The target is a bacterial 2-deoxy-D-gluconate 3-dehydrogenase, possibly one domain of it: MINLSSALGIVGTPNRTPYTASKGAVTQLTRSLCSELAGTGITINAICPGPFLTPMNEEIANTEDGMKFIVGATALKRWGELNEIQGAAIFLASDASSYVTGSMLSVDGGWTAT

The starting design is a 66-residue minibinder: MSIELEMIKFEHNFILDIEIHDDDGGVFPFIFVFRAHNREFSEEEAEEIMEKIAEKYIELLEEALQ

Here is the predicted structure of the unmutated complex.
Amino acid sequence: MINLSSALGIVGTPNRTPYTASKGAVTQLTRSLCSELAGTGITINAICPGPFLTPMNEEIANTEDGMKFIVGATALKRWGELNEIQGAAIFLASDASSYVTGSMLSVDGGWTAT
Amino acid sequence: MSIELEMIKFEHNFILDIEIHDDDGGVFPFIFVFRAHNREFSEEEAEEIMEKIAEKYIELLEEALQ
């Protein structure tokens, strides 16, 4: 089991503009590291979690503002559950992903697709 | 804006959790997964990758968020 930080998902109901800038920078770093690691047998990918039902989000998720945010912002119209990110981590941390490198995998219920 | 890093190393994986804290209180986590296929990560490799991320990542994020 991979135990990641307690802030696995986006905290609160933030605007997408500062997130998009941050993701752009992470994308460039991921691609640069992929190139630097070429030929080493190491793959590098990034998981971009969206809004997940974490302890930090639990209170706001039950408010009217939180419900309006999640229904309006995600295609799945719900907060992710923490066990729904573990599969992506397991896949990228295994030999099943041996041809996957330099990629950004959004696990966000369609948040950034809209 | 601030950037927090947390690293977990396993025999074949190096996982780095990065949190970007926006001035308006937004927190945007990203999870880097490094997988060494058909071999193990050395401690020195993990440290070198971490140093590159700390040097390049902060600079790239600051430029992207200006």

The site centres on a target strand running from Ile42 to Pro49, which pairs backbone to backbone with the binder's third strand. On one side, a target helix presents Val26, Leu29, Leu33 and Leu37 to the binder's sheet and helix. On the other lie the target's Leu92, Ala93, Ser94 and acidic Asp95.

Nothing here has been measured, and all structures and effects on binding are a model's predictions. Each mutant is made from the best design so far, called the template, and compared with it.

What does Arg35 to Asn do in the binder's third strand?

Result: Predicted binding is about the same. Asn gives up the salt bridge to target Asp95, but keeps the backbone pairing with Thr43 and hydrogen-bonds to the backbones of Leu92, Ala93 and Ser94. These bonds may offset the lost charge pair. The starting design remains the template.

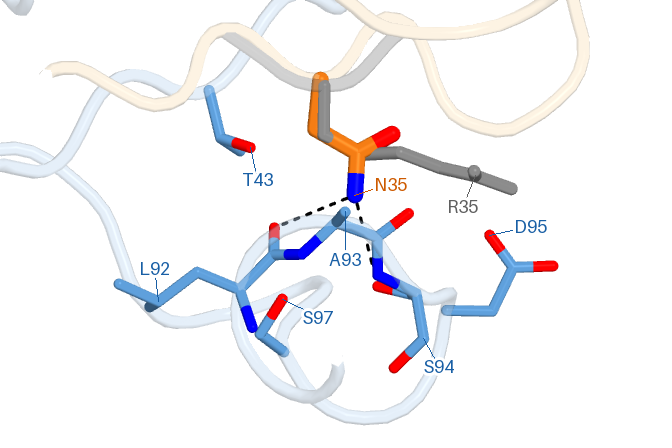
Arg35 to Asn, with the old side chain in gray, the new one in orange and target residues, including Thr43, Ala93 and Asp95, in blue. In every panel, a dashed line is a polar contact in that particular model; the text follows the consensus of the predictions, so the two can differ.

How does Ile8 to Val, in the first strand, fare?

Result: Computed binding hardly moves, and the replacement is not kept. Either side chain only grazes target Asn3, so removing a carbon changes little at the interface.

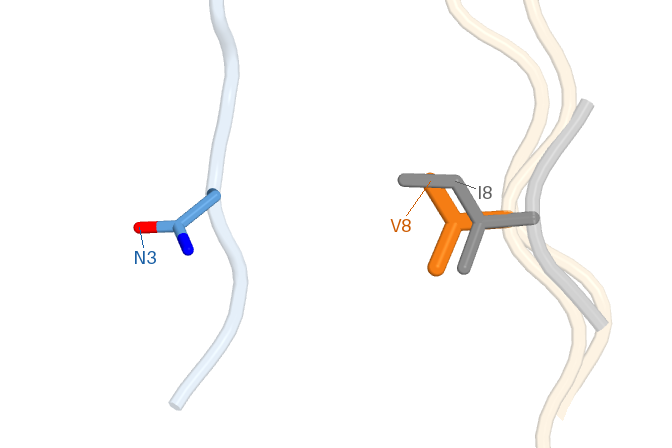
Ile8 to Val beside target Asn3.

What if Arg35 to Lys is paired with Ile49 to Phe in the binder's helix?

Result: Predicted binding is essentially unchanged. Lys preserves the positive charge and the salt bridge to target Asp95, though not the hydrogen bond to Ala93. The larger Phe rests against target Leu37, which Ile scarcely reaches. Gains and losses may cancel, and the template stays.

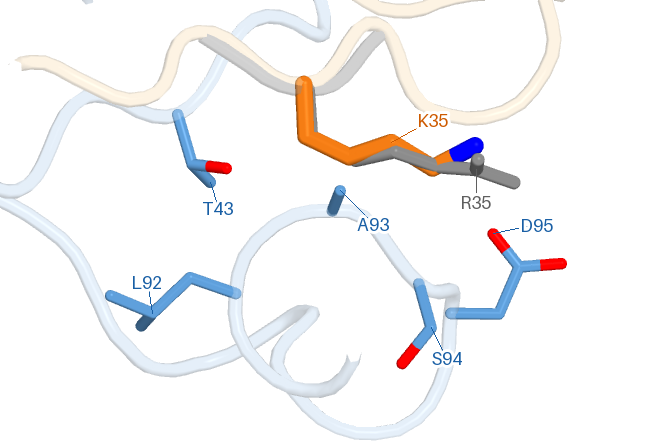
Arg35 to Lys near target Thr43, Ala93 and Asp95.

What comes of Phe32 to His in the third strand, with Tyr57 to Leu in the helix?

Result: This mutant is predicted to bind better and becomes the template. His32 exchanges contacts with target Val26 and Leu29 for Thr30 and Ile44, hydrogen-bonding to Thr30. Leu57 keeps the contacts Tyr makes with target Val26 and Leu29 and adds Ala25. An aliphatic side chain may fit that nonpolar helix face well, but neither replacement is tested alone.

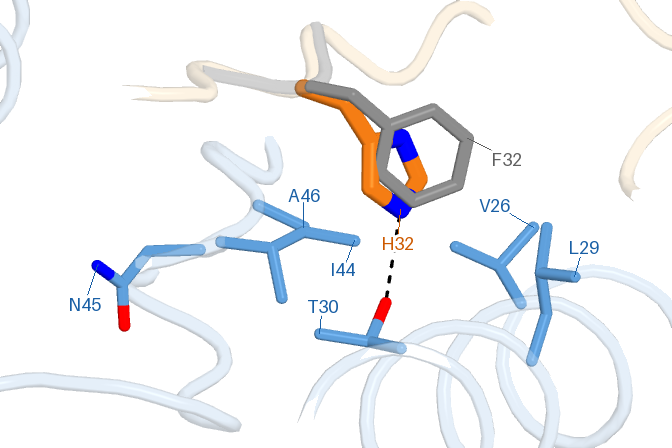
Phe32 to His among target Val26, Thr30, Ile44 and Ala46.

What is the effect of His37 to Pro, in the loop after the third strand?

Result: The mutant is expected to bind about as well as the template and is not kept. Pro has neither a backbone NH nor a polar side chain, and the hydrogen bonds to target Gly41, Thr43 and Asp95 disappear. Binder Arg35 picks up target Ser94 and Ser98, but the contacts do not fully explain why the loss costs so little.

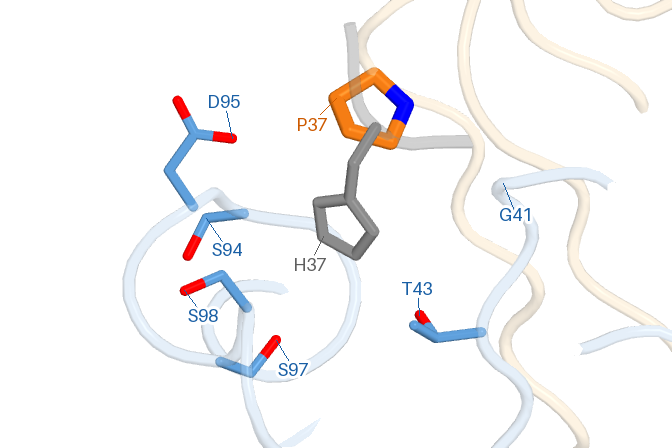
His37 to Pro near target Gly41, Thr43 and Asp95.

What about Phe10 to Trp in the first strand, together with His32 to Phe?

Result: Computed binding goes up, and both replacements are carried forward. The larger Trp ring retains target Ile2 and also reaches Ala93. The restored Phe32 loses the hydrogen bond to target Thr30 and regains Val26. Added nonpolar contact is a plausible reason, though either position could be responsible.

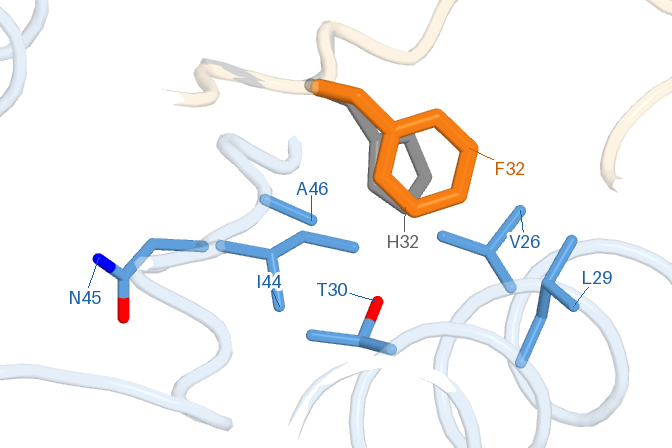
His32 to Phe among target Val26, Thr30, Ile44 and Ala46.

How does Phe41 to Glu, in the loop before the helix, affect the design?

Result: It is predicted to bind more tightly, and Glu41 joins the template. Phe lies against target Ile42, whereas Glu only brushes Thr40. Binder Ile49 and Met50 now cover target Ile42, and binder Ile53 reaches target Leu37. Removing the ring may let the helix settle onto this patch, leaving a side chain suited to water in the loop.

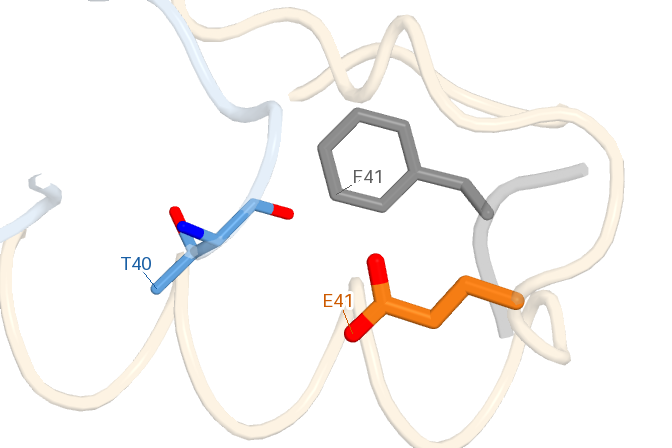
Phe41 to Glu near target Thr40, with the old binder laid onto the new pose.

What happens with Phe30 to Tyr and Ala36 to Val, both in the third strand?

Result: Predicted binding stays level, so neither is kept. Tyr holds the ring's contacts with target Ser22, Lys23, Val26 and Cys48 and adds hydrogen bonds to Ser22 and the Lys23 backbone. Val, like Ala, has only glancing contact with target Gly41 and Ile42.

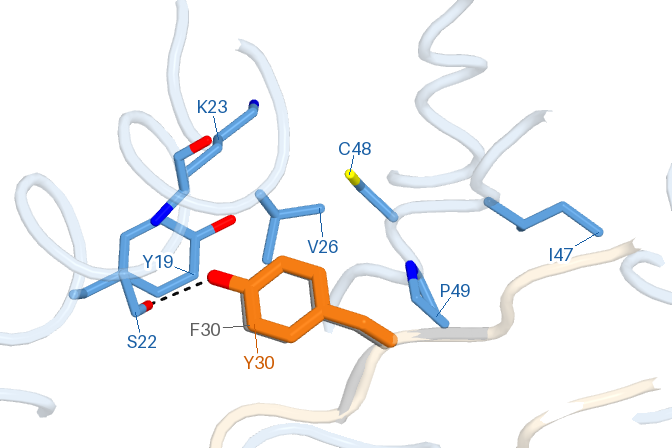
Phe30 to Tyr among target Ser22, Lys23, Val26 and Cys48.

What does Glu62 to Arg do in the helix?

Result: The charge reversal leaves computed binding about where it was, and the template stands. Neither side chain makes lasting contact with the target.

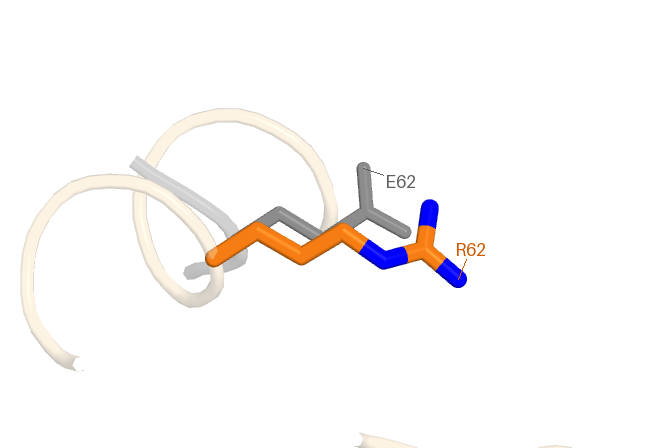
Glu62 to Arg, with no target residue near enough to draw.

How do Phe34 to Met in the third strand and Asn38 to Ile in the following loop fare?

Result: The pair is predicted to bind much like the template and is set aside. Met, also hydrophobic, takes over the contact with target Ile44. Ile sits more closely against target Gly41 than Asn does, without evident benefit.

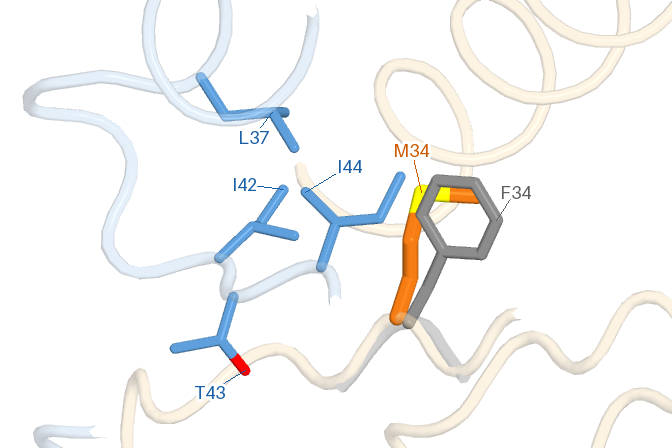
Phe34 to Met near target Leu37, Ile42 and Ile44.

What does Phe30 to Tyr do on its own?

Result: Predicted binding is again unchanged, and Phe stays. The same hydrogen bonds form to target Ser22 and the Lys23 backbone. They may only repay the cost of taking the hydroxyl out of water.

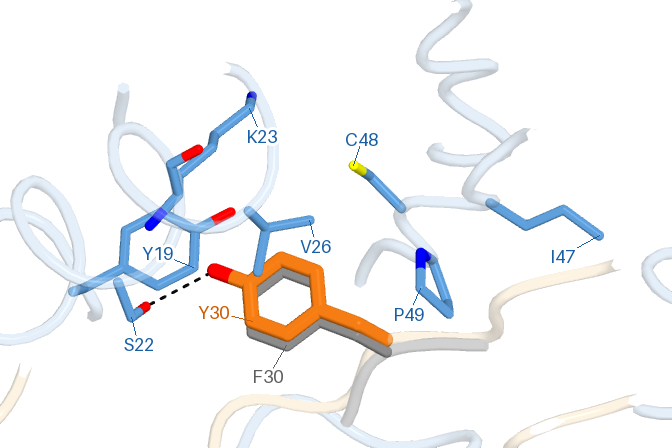
Phe30 to Tyr beside target Ser22, Lys23, Val26 and Cys48.

What follows from Asn13 to Lys in the second strand and Leu65 to Phe near the helix end?

Result: The mutant is expected to be a far weaker binder and is dropped. Lys still touches target Ala93 but loses the hydrogen bond to its backbone, and binder Trp10 leaves that residue too. Phe65 adds target Ala25 to its contact with Ser22, while binder Leu61 loses Ala25. Either the missing bond or crowding at the helix end could contribute.

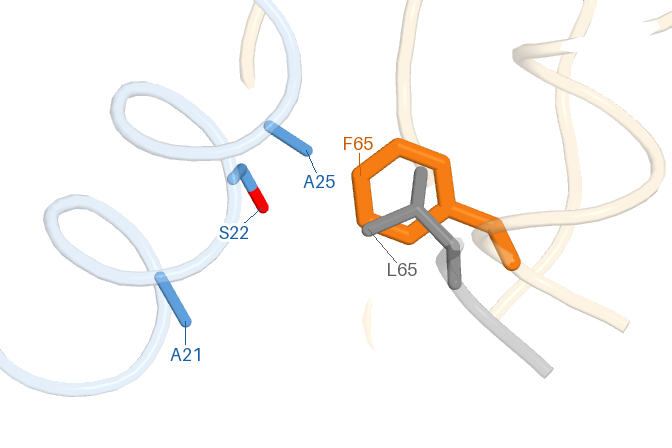
Leu65 to Phe near target Ala21, Ser22 and Ala25.

What if Val27 to Asn, in the third strand, accompanies Ala64 to Tyr in the helix?

Result: Computed binding goes down, so the template is retained. Neither Val nor Asn holds a stable target contact here. Tyr64 leans on target Ala25, which binder Leu61 again loses. A bulky ring may disturb the meeting of the helices, although Asn is also a poorer strand former than Val.

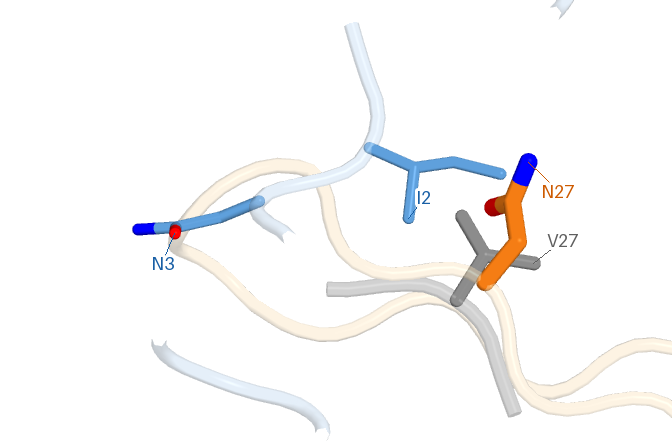
Val27 to Asn with target Ile2 and Asn3.

What is the effect of Trp10 to Met with Phe32 to Ile?

Result: There is little change in predicted binding, and neither is adopted. Met10 touches target Ile2 instead of Ala93, and Ile32 trades target Val26 for Ile44 while keeping Ala46. Both positions seem able to accommodate another hydrophobic shape, at least in combination.

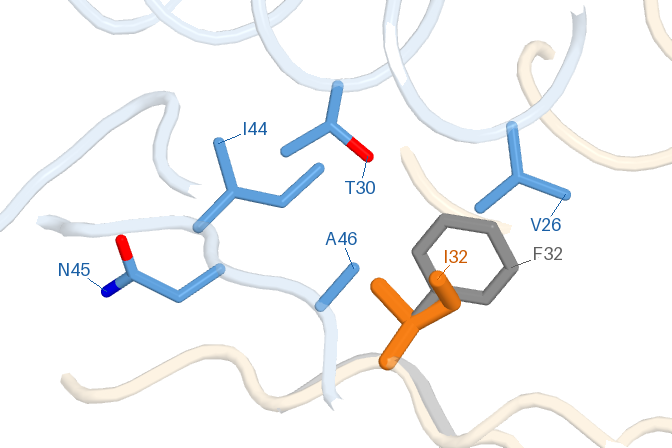
Phe32 to Ile among target Val26, Ile44 and Ala46.

How does the design respond to Leu57 to Lys and Leu61 to Gln in the helix?

Result: It is predicted to bind much more weakly, and both leucines stay. In the template, Leu57 meets target Leu33, and Leu61 meets target Ala25 and Leu29. Neither polar replacement keeps a steady contact, and binder Met50 and Ile53 lose target Ile42 and Leu37, respectively. This nonpolar surface probably offers too little to draw a charge or an amide out of water.

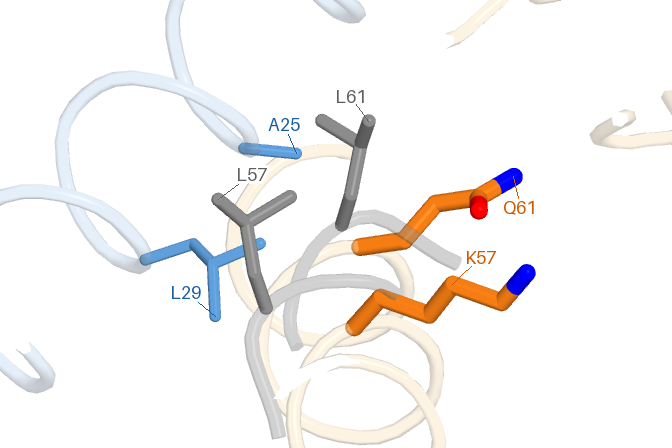
Leu57 to Lys and Leu61 to Gln near target Ala25 and Leu29, with the old binder laid onto the new pose.

What comes of Arg35 to Glu with Leu61 to Ile?

Result: Predicted binding is greatly reduced, and the pair is discarded. Glu puts a negative charge beside target Asp95 in place of a salt bridge and loses the hydrogen bond to Ala93. Ile61 leaves target Ala25 and Leu29 and only skims Val26. Since neutral Asn35 is tolerated in the starting design, repulsion seems a likelier cause than the missing bridge alone, but lost helix packing may matter too.

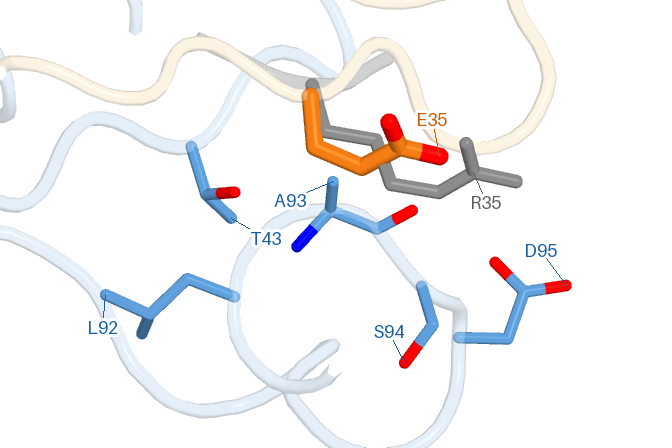
Arg35 to Glu near target Thr43, Ala93 and Asp95.

What do Val33 to Thr and Arg35 to Leu do in the third strand?

Result: Computed binding falls steeply, and neither is kept. The binder slides along the target strand, so its residue 33 pairs with target Ile47 instead of Asn45, and its residue 35 with Asn45 instead of Thr43. Thr lacks Val's contacts with target Leu92 and Ala93, while Leu settles against Ala89 and Leu92, with no bridge to Asp95. Moving the hydrophobic side chain two places along may encourage the slip.

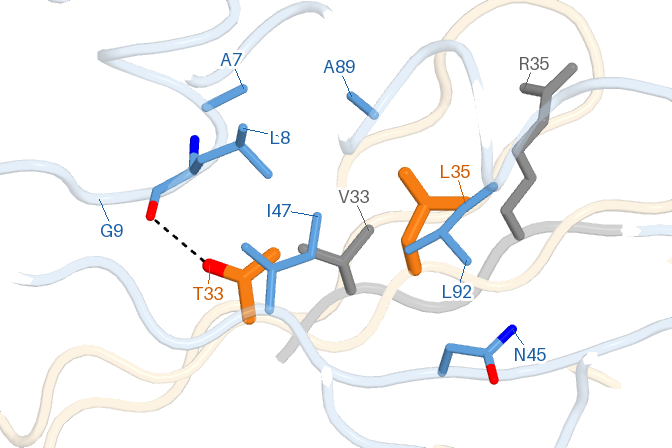
Val33 to Thr and Arg35 to Leu near target Asn45, Ile47, Ala89 and Leu92, with the old binder laid onto the new pose.

What about Asn13 to Gln with Glu41 to Lys?

Result: This mutant is predicted to bind worse, and the template holds. Gln, one carbon longer than Asn, misses the hydrogen bond to the target's Ala93 backbone, and binder Trp10 again loses Ala93. Lys41 comes to rest on target Thr40. The resemblance to the Lys13 mutant suggests that Asn's short reach matters, though the charge reversal cannot be excluded.

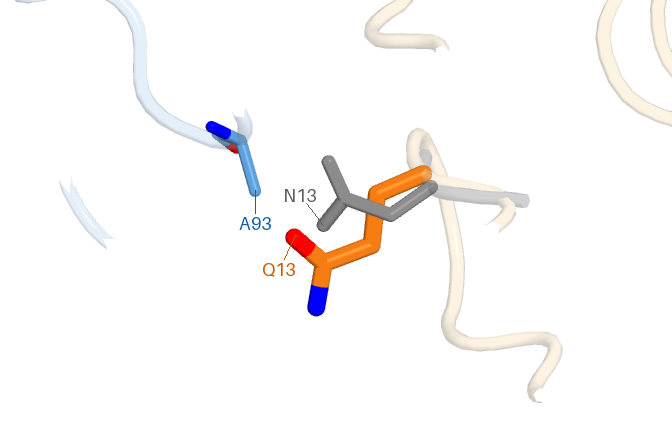
Asn13 to Gln beside target Ala93.

What happens with Phe32 to Gln and His37 to Ser?

Result: A much weaker binder is expected, and the mutant is not kept. Gln32 retains target Val26 and hydrogen-bonds to Thr30, but loses Ala46. Ser37 lacks the hydrogen bonds to target Gly41, Thr43 and Asp95. Earlier designs tolerate both polar His32 and the loss of those bonds with Pro37, so the contacts alone do not explain the size of the drop.

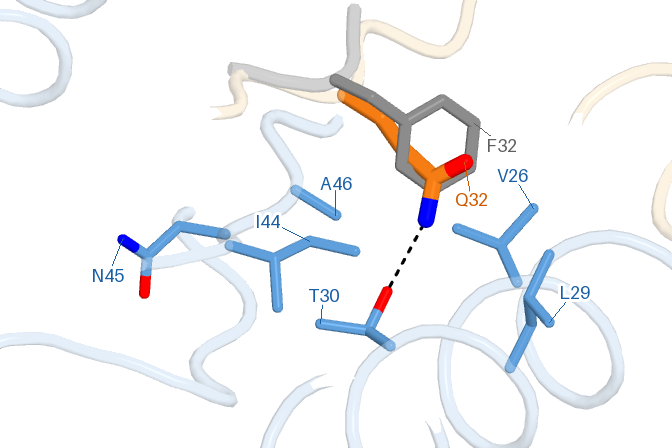
Phe32 to Gln among target Val26, Thr30 and Ala46.

The best design overall carries Phe10 to Trp, Phe41 to Glu and Tyr57 to Leu. It is predicted to bind far better than the start, and its interface is modelled with confidence.

Its sequence is: MSIELEMIKWEHNFILDIEIHDDDGGVFPFIFVFRAHNREESEEEAEEIMEKIAEKLIELLEEALQ

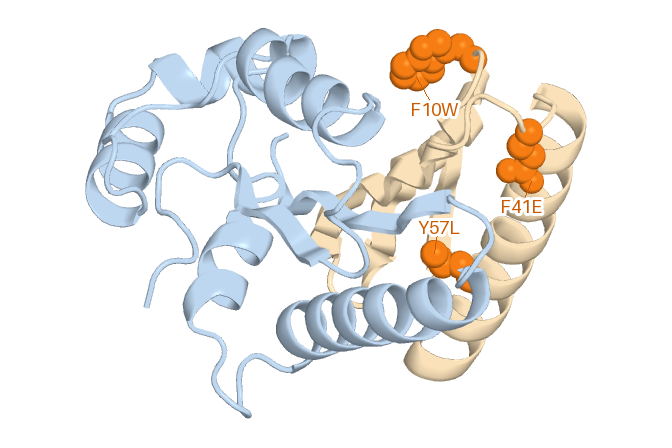
The final complex, with the target in pale blue, the binder in pale orange and the side chains that differ from the start as orange spheres.

What does this target want from a binder?

The predictions favor a strand whose backbone, at binder positions 31, 33 and 35, pairs with target Ile47, Asn45 and Thr43. Its face toward the target helix suits an aromatic ring at 30 and sizeable hydrophobic side chains at 32 and 34, with His also accommodated at 32. Around target Ala93, they favor binder Trp10 or a similar nonpolar residue, a short hydrogen-bonding Asn13 and a nonpolar Val33. Binder position 35 suits Arg, Lys or Asn, which engage target Asp95 or the backbone just before it.

On the binder's helix, the predictions favor hydrophobic residues at 49, 50 and 53 and leucines at 57 and 61, covering target Ile42 and the helix face from Ala25 to Leu37. Glu is preferred to Phe at binder position 41, apparently because it makes room for that packing.

The features to avoid all come from paired replacements and are therefore less certain. They are Glu at 35, Thr33 combined with Leu35, polar residues at 57 and 61, longer side chains at 13, bulky rings at 64 or 65, and Gln32 combined with Ser37. Extra hydrogen bonds alone, as with Tyr30, need not improve predicted binding.